# Fitting a minibinder to a DinB-like protein

This site poses a problem of mixed chemistry: histidines, charged side chains, aromatic rings and exposed loop backbone lie close together, and a binder has to satisfy polar groups while covering greasy ones. The target is a DinB-like domain-containing protein from Paenibacillaceae, and the binder has 76 residues. All structures and effects here come from prediction, not measurement, so real binding may differ.

Target sequence: MSSIVEFEKLLYEIPKVINRIEDHEFMNKVSANKWSKQEILGHLCDSAVNNHSRFVRIILTDEPVSIDGYKQNEWIRIHDYQNNYSKSDLLALWIQLNKQILNVLRNASELDFNKQCILSDKRRVTLRWLFDDYLSHMLHHIKQIES

Starting binder: MRKLTKADMKDIAYSLIYEADDDYDEIEREAIEEHGFTKAQAARFKDFLKENSKLDQESLRLSIDSLVERLGEDDQ

Computed backbone of the complex, before any changes:
């Protein structure tokens, strides 16, 4: 199954997974030091925003793009997904952000997928690798939400 | 006793990186007591975090394959 087909499947299936979880469980914040399920979904929105920008930048240029990380806990703190969003509004945001990414990647050529970026550890990887990493990270956090 | 696979170590490291605000000694203890790292593996993980203390959590996660290779080295 291609990564695009897998992404399409995930975009269809993940909202069902999240909607089956009761809101009180989803919003439950056990400790200040651990993300709630709501905050994990917010983190997936942050991942979408950052990676959308990276994918577009890689496609735009012929030279390898340097990828900087971001301070994920600070992004959660600044957005305050726990208190500023309902589950349903945050899920709607996640869906739209990922539909935007899907449109970008469906329009990308095979040449685009072979364009390179430079990770913080100086490895050169392709857009294809970065997209696969994006999906792997998403699946990791969906497993957390389901547990 | 079964050894942790590279995949197991990667999943564990993912989880522990999101606790980057915690004390490095606490992360080392948790790696051993809750996740089954050997003392050597936990020490190498702690050293990795210290070596990269200026990096954000995503940069650490993106470097995780390098960490997993180091955790699998036998230098006992």
């Amino acid at each position: 199954m291609s990564s695009i087909v897998e992404f399409e499947k995930l975009l269809y299936e993940i909202p069902k997974v999240i909607n089956r979880i009761e809101d009180h469980e989803f919003m439950n914040k056990v400790s200040a030091n651990k993300w709630s399920k709501q905050e994990i979904l917010g983190h997936l929105c942050d991942s979408a925003v950052n990676n959308h920008s990276r994918f577009v930048r890689i496609i735009l240029t012929d030279e390898p793009v340097s990828i900087d990380g971001y301070k994920q806990n600070e992004w959660i703190r600044i957005h305050d997904y726990q208190n500023n969003y309902s589950k349903s509004d945050l899920l709607a945001l996640w869906i739209q952000l990922n539909k935007q990414i899907l449109n970008v990647l469906r329009n990308a050529s095979e040449l685009d997928f072979n364009k390179q970026c430079i990770l913080s550890d100086k490895r050169r990887v392709t857009l294809r690798w970065l997209f696969d990493d994006y999906l792997s990270h998403m699946l990791h956090h969906i497993k957390q939400i389901e547990s | 006793m079964r050894k942790l696979t590279k995949a197991d170590m990667k999943d564990i490291a993912y989880s522990l990186i999101y606790e980057a605000d915690d004390d490095y000694d606490e992360i080392e203890r948790e790696a051993i007591e809750e996740h089954g790292f050997t003392k050597a593996q936990a020490a190498r993980f702690k050293d990795f975090l210290k070596e990269n203390s200026k990096l954000d959590q995503e940069s650490l996660r993106l470097s995780i394959d390098s960490l997993v290779e180091r955790l699998g080295e036998d230098d006992q």

Each candidate is compared with the parent sequence, meaning the best design so far. Changes always refer to binder residues.

## Y14->V + Y18->M + E58->L + S63->N

In helix 1, Y14 rests on target H140, while Y18 lies among target W35, H43, Q72 and H141 and hydrogen-bonds to H43 and H137. In helix 4, E58 forms a salt bridge with target R54, and S63 grazes target D121.

The modelled interaction gets weaker, and the binder cannot be placed reliably. Removing two rings and a salt bridge together is a plausible cause.

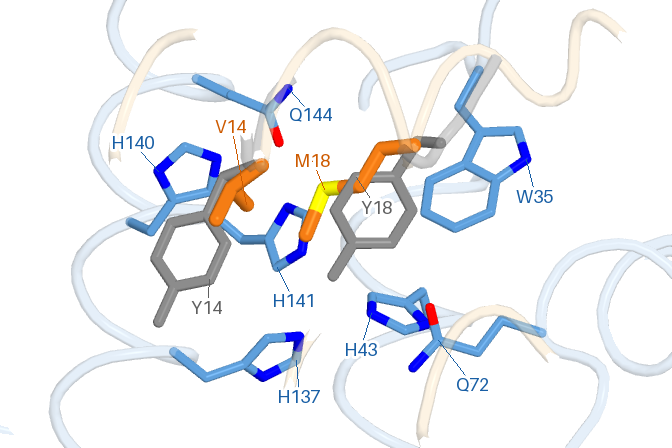
Y18->M and Y14->V overlaid on the parent's pose near target W35, H43 and H140, with old side chains gray, new ones orange and target residues blue. Here and below, any dashes link polar atoms that lie close in one sampled model; a bond that most other predictions lack is treated as absent in the text.

## E19->D + R61->Q

Loop residue E19 pairs with target K34. R61, in helix 4, pairs with target D133 and leans on H137.

Predicted binding is about unchanged, and the parent stays. The candidate's pose is uncertain, however, so this is poor evidence that either salt bridge is dispensable.

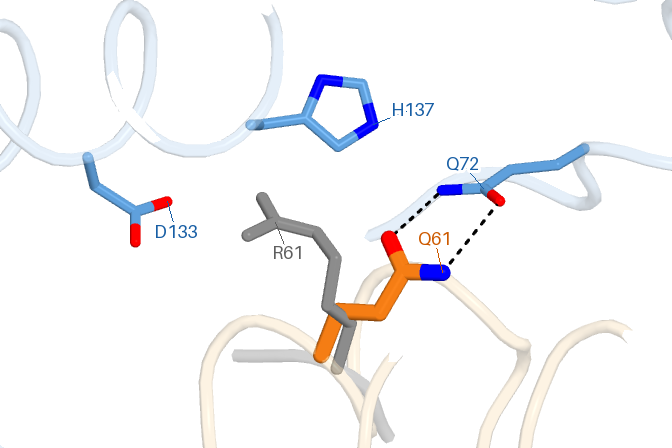
R61->Q beside target Q72, D133 and H137.

## Y18->E + E58->D

Y18 sits against the target's histidines and W35. Besides pairing with target R54, E58 lies along the target loop at G69, Y70 and Q72.

This pair is predicted to strengthen binding and becomes the parent sequence. E18 still touches target W35, and hydrogen-bonds to target H141 and, through backbone, N73. D58 keeps the salt bridge and adds a backbone-to-backbone bond with target Y70. Binder D11, S15 and S63 gain hydrogen bonds to target H140, Q144 and D121, respectively.

The shorter acid may draw the loop closer, and glutamate may suit the histidines, but the two effects cannot be separated.

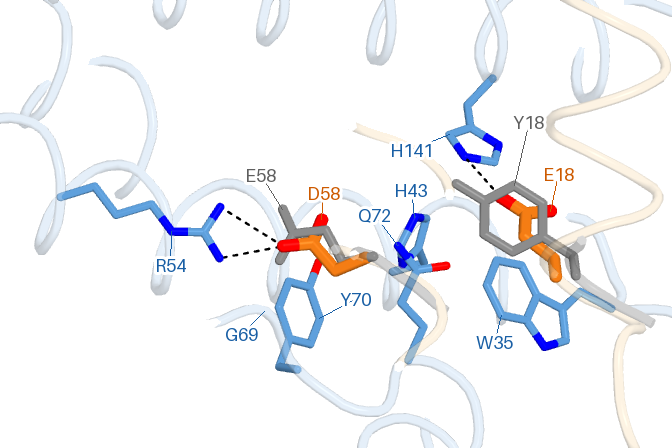
Y18->E and E58->D with target W35, H141, R54 and Y70.

## E18->S + L55->N

E18 reaches target W35, N73 and H141, whereas loop residue L55 only brushes target S120.

Binding is predicted to weaken. S18 retains just the W35 contact, and N55 finds no consistent partner. Serine is probably too short to reach the histidine, though the change at 55 may contribute.

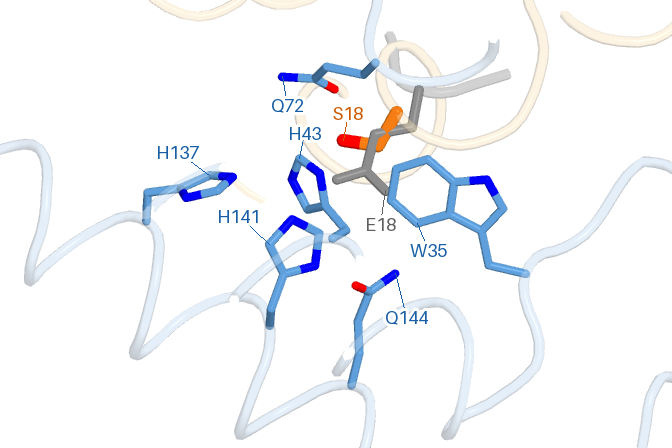
E18->S near target W35, H43, H137 and H141.

## L62->Q

L62, in helix 4, lies against target W129 and makes a backbone hydrogen bond with target R123.

On its own, this change is predicted to be damaging. Q62 keeps the backbone bond and adds a hydrogen bond to target D133, but leaves W129. The new polar contact apparently does not repay putting an amide into a largely hydrophobic patch.

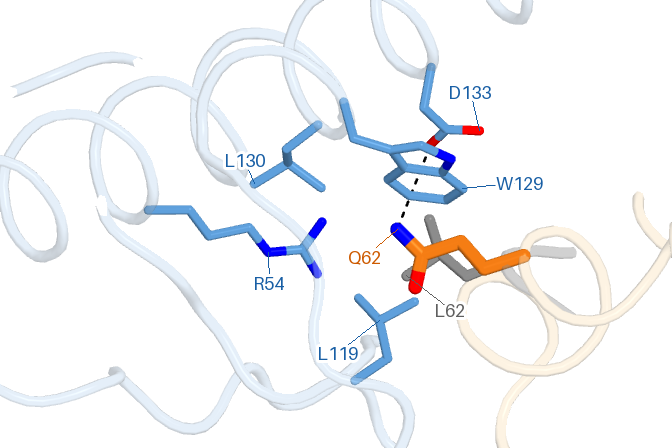
L62->Q among target L119, W129, L130 and D133.

## E19->I + D56->A + Q57->M + L62->M

E19 pairs with target K34, and L62 meets target W129. Loop residue D56 lies along target G69 to K71 and bonds to the Y70 backbone, while Q57, in helix 4, bonds to the backbone of target Q72 and N73.

The modelled interaction gets much weaker, with no dependable pose. Three polar side chains become hydrophobic, which could leave target backbone groups and a lysine without partners.

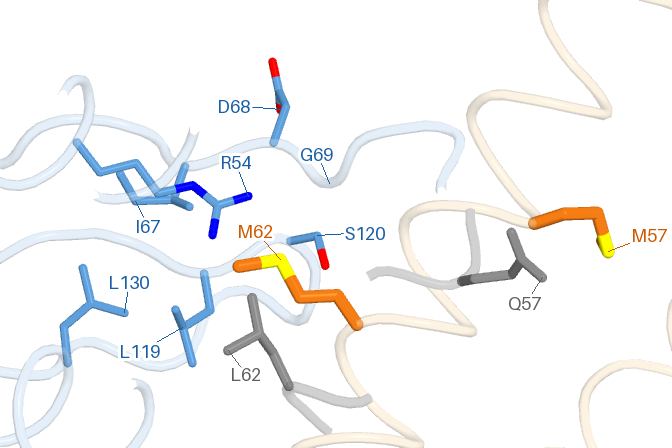
L62->M and Q57->M near target R54, G69, L119 and L130.

## E19->N + E30->K + E34->Q + D58->Q

Binder E19 and E30 (helix 2) both form salt bridges with target K34, which the binder's own E34 only skims. D58 pairs with target R54.

A large loss of binding is predicted, and the placement becomes unreliable. Four acids disappear and a lysine arrives near a target lysine, so poorer charge complementarity is the likely explanation.

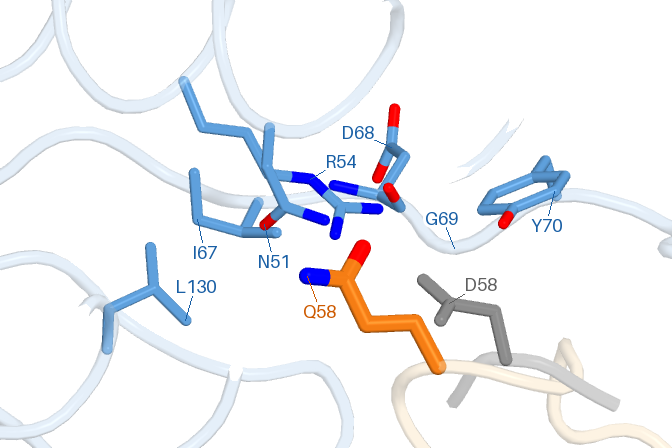
D58->Q overlaid on the parent's pose beside target R54, G69 and Y70.

## D56->H + L62->F

D56 follows the target loop around Y70, and L62 sits against target W129.

Together these changes are predicted to be severely damaging, and no trustworthy pose emerges. Both introduce rings, so crowding is possible at either site.

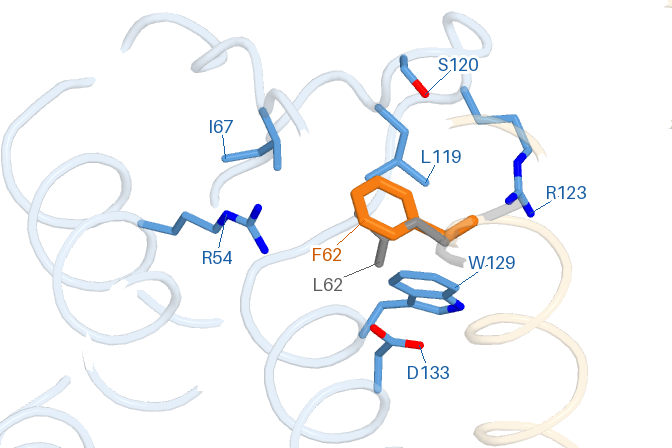
L62->F among target L119, R123, W129 and D133.

## S15->D + D56->E + L62->M + S63->V

S15, in helix 1, hydrogen-bonds to target Q144, as D56 does to the target Y70 backbone and S63 to target D121. L62 touches target W129.

The modelled interaction weakens. D15 bonds to both target H140 and Q144, and E56 trades its backbone bond for a salt bridge with target K71. M62 shifts to target L130, and V63 rests on D121. Binder E18 and Q57 lose bonds at target N73 and Q72. The new contacts may come at the cost of a good fit along that loop.

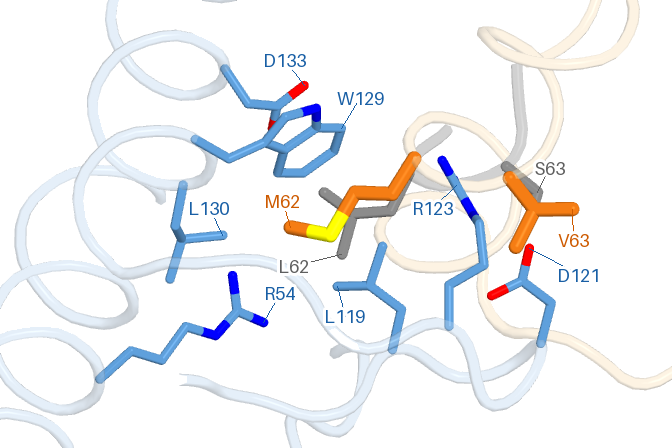
L62->M and S63->V near target D121, W129 and L130.

## Y14->W

Y14 contacts only H140 on the target.

This single change is predicted to be advantageous and is carried forward. W14 spreads across target S136, H137 and H140, and the larger ring probably helps by covering more of that helix. Elsewhere, binder D65 gains a salt bridge with target R123, although L62 leaves target W129 and S63 loses its hydrogen bond to target D121.

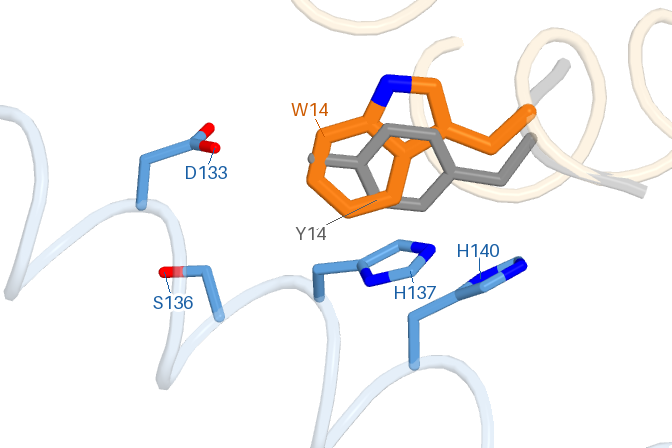
Y14->W against target D133, S136, H137 and H140.

## D56->S + S63->E

D56 runs along target G69, Y70 and K71, and S63 rests against target D121.

Predicted binding falls. S56 keeps the bond to the Y70 backbone but no longer touches G69. E63 bonds to the backbone of target S120 and D121, yet brings its negative charge close to the D121 carboxylate. Repulsion there, or reduced coverage of the loop, could explain the decline.

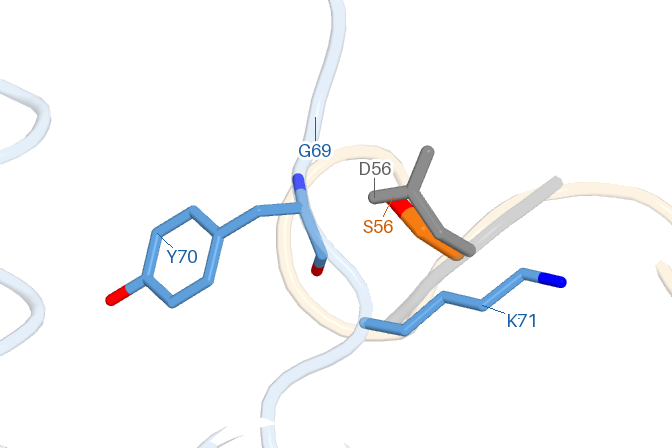
D56->S beside target G69, Y70 and K71.

## D11->N + S15->L

In helix 1, D11 hydrogen-bonds to target H140 and forms a salt bridge with target K143. S15 bonds to target Q144.

The pair is predicted to weaken binding. N11 preserves the H140 bond but cannot form the salt bridge, and L15 makes only glancing contact with H140 and Q144. Polar interactions seem to be surrendered for little hydrophobic gain.

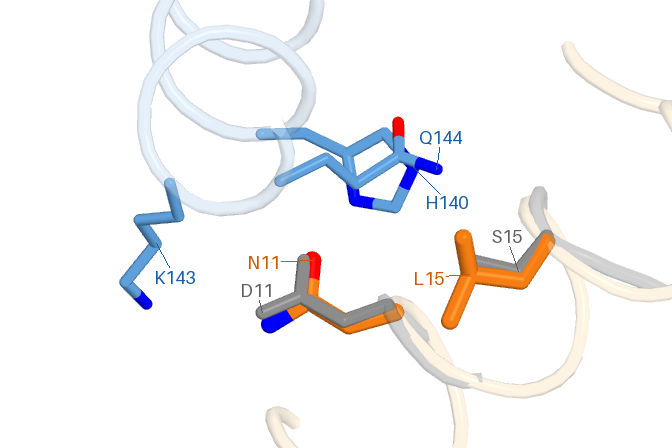
D11->N and S15->L facing target H140, K143 and Q144.

## W14->R + E18->Y

W14 covers target S136, H137 and H140, while E18 touches target W35 and bonds to H141.

The modelled interaction becomes far weaker. R14 bonds to S136 and touches H140 but leaves H137, and binder D11 loses its bond to H140. Y18 recovers most of its original contacts, which shows that touching more residues need not help. The result may reflect both the lost ring at 14 and the lost acid at 18.

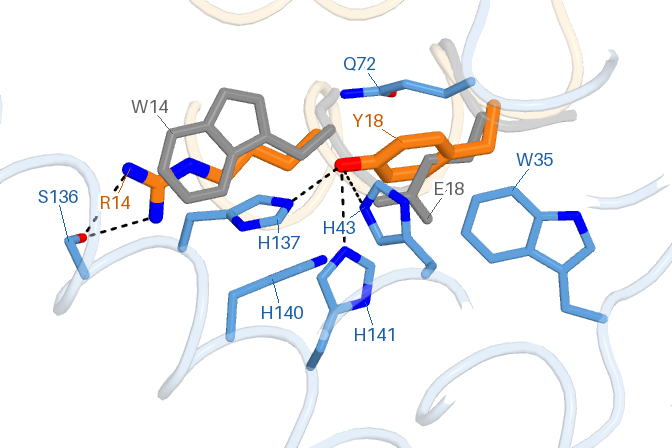
E18->Y and W14->R among target W35, H43, S136, H137 and H140.

## W14->T + E30->Y + R61->N + S63->N

W14 lies across the target's histidine-rich helix. E30 and R61 form salt bridges with target K34 and D133, respectively, and S63 touches target D121.

Binding is predicted to drop sharply. T14 reaches only target H140, Y30 has no lasting partner, and N61 just grazes target Q72. N63 adds a hydrogen bond to target S120, probably too little to replace a broad ring contact and two salt bridges.

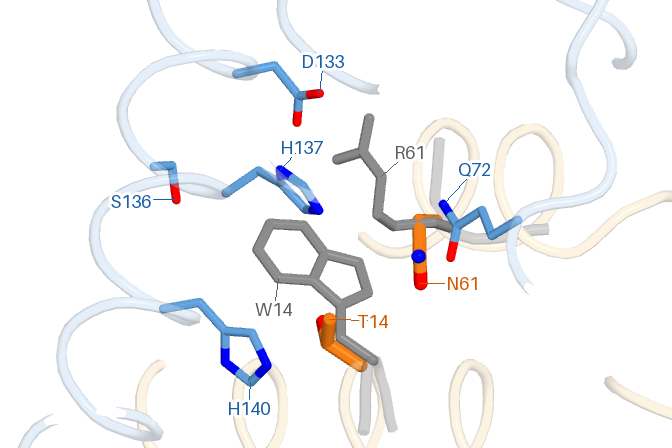
W14->T and R61->N near target Q72, D133, H137 and H140.

## A20->P + E34->H + D56->N + S63->A

Loop residue A20 lightly touches target N73, and binder E34 makes no regular contact. D56 bonds to the target Y70 backbone, and S63 sits against target D121.

The modelled interaction gets stronger, making this the new parent sequence. P20 meets target N33, H34 stays unengaged, N56 bonds to the target G69 backbone, and A63 remains against D121. Binder L62 and D65 gain contact with target W129. E18 gains a bond to target H140 and leaves W35, while the S15 hydrogen bond and E30 salt bridge disappear.

Proline may stiffen its loop and alanine may stabilize helix 4, but no change is isolated here.

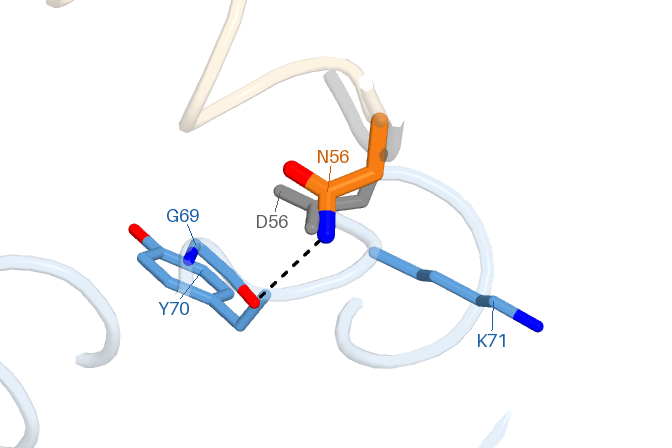
D56->N beside target G69, Y70 and K71.

## H34->E + N56->D

Binder H34 has no stable target partner, and N56 bonds to the target G69 backbone.

Both reversions are predicted to be tolerated, with essentially no difference, so the parent is retained. E34 remains unengaged, and D56 bonds to the target Y70 backbone again. This suggests that the previous gain comes mainly from A20->P, S63->A or both.

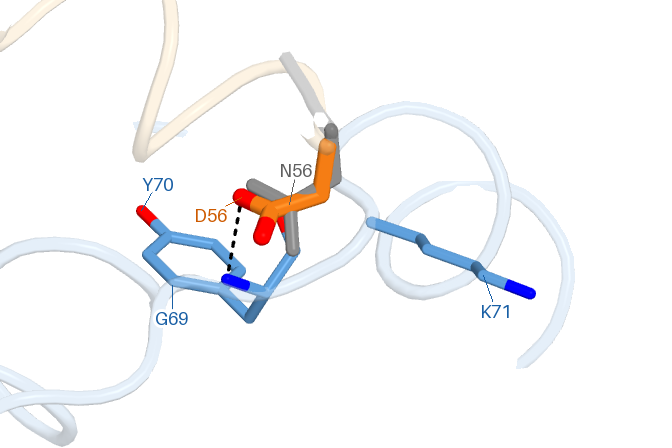
N56->D alongside target G69, Y70 and K71.

## The best design and what this target wants

The best design carries Y14->W + Y18->E + A20->P + E34->H + D56->N + E58->D + S63->A. Its modelled interface is confident, and it is predicted to bind far better than the starting binder.

Final sequence: MRKLTKADMKDIAWSLIEEPDDDYDEIEREAIEHHGFTKAQAARFKDFLKENSKLNQDSLRLAIDSLVERLGEDDQ

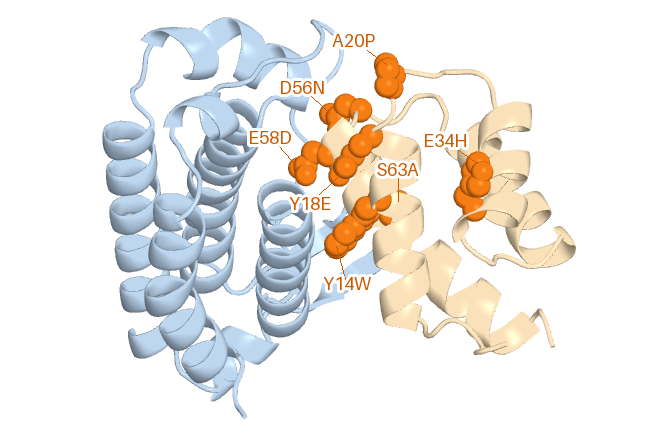
The final complex, with the target pale blue, the binder pale orange and side chains that differ from the start as orange spheres.

On binder helix 1, the predictions favor tryptophan at 14 over target S136, H137 and H140, flanked by acids at 11 and 18 that hydrogen-bond to the histidine-rich helix. Just beyond, E19 pairs with target K34, and P20 meets target N33.

Along the target loop from G69 to N73, they favor polar residues that bond to backbone: asparagine or aspartate at 56, glutamine at 57, and aspartate at 58, which also pairs with target R54. Helix 4 adds R61 against target D133, leucine at 62 against target L119 and W129, a small residue at 63, and D65 against target R123.

Only the preferences for tryptophan over tyrosine at 14 and leucine over glutamine at 62 rest on single changes. Less directly, the predictions argue against stripping the acids that face target K34 and R54, putting hydrophobic or bulky residues at 56, shrinking residue 14, or placing an acid beside target D121.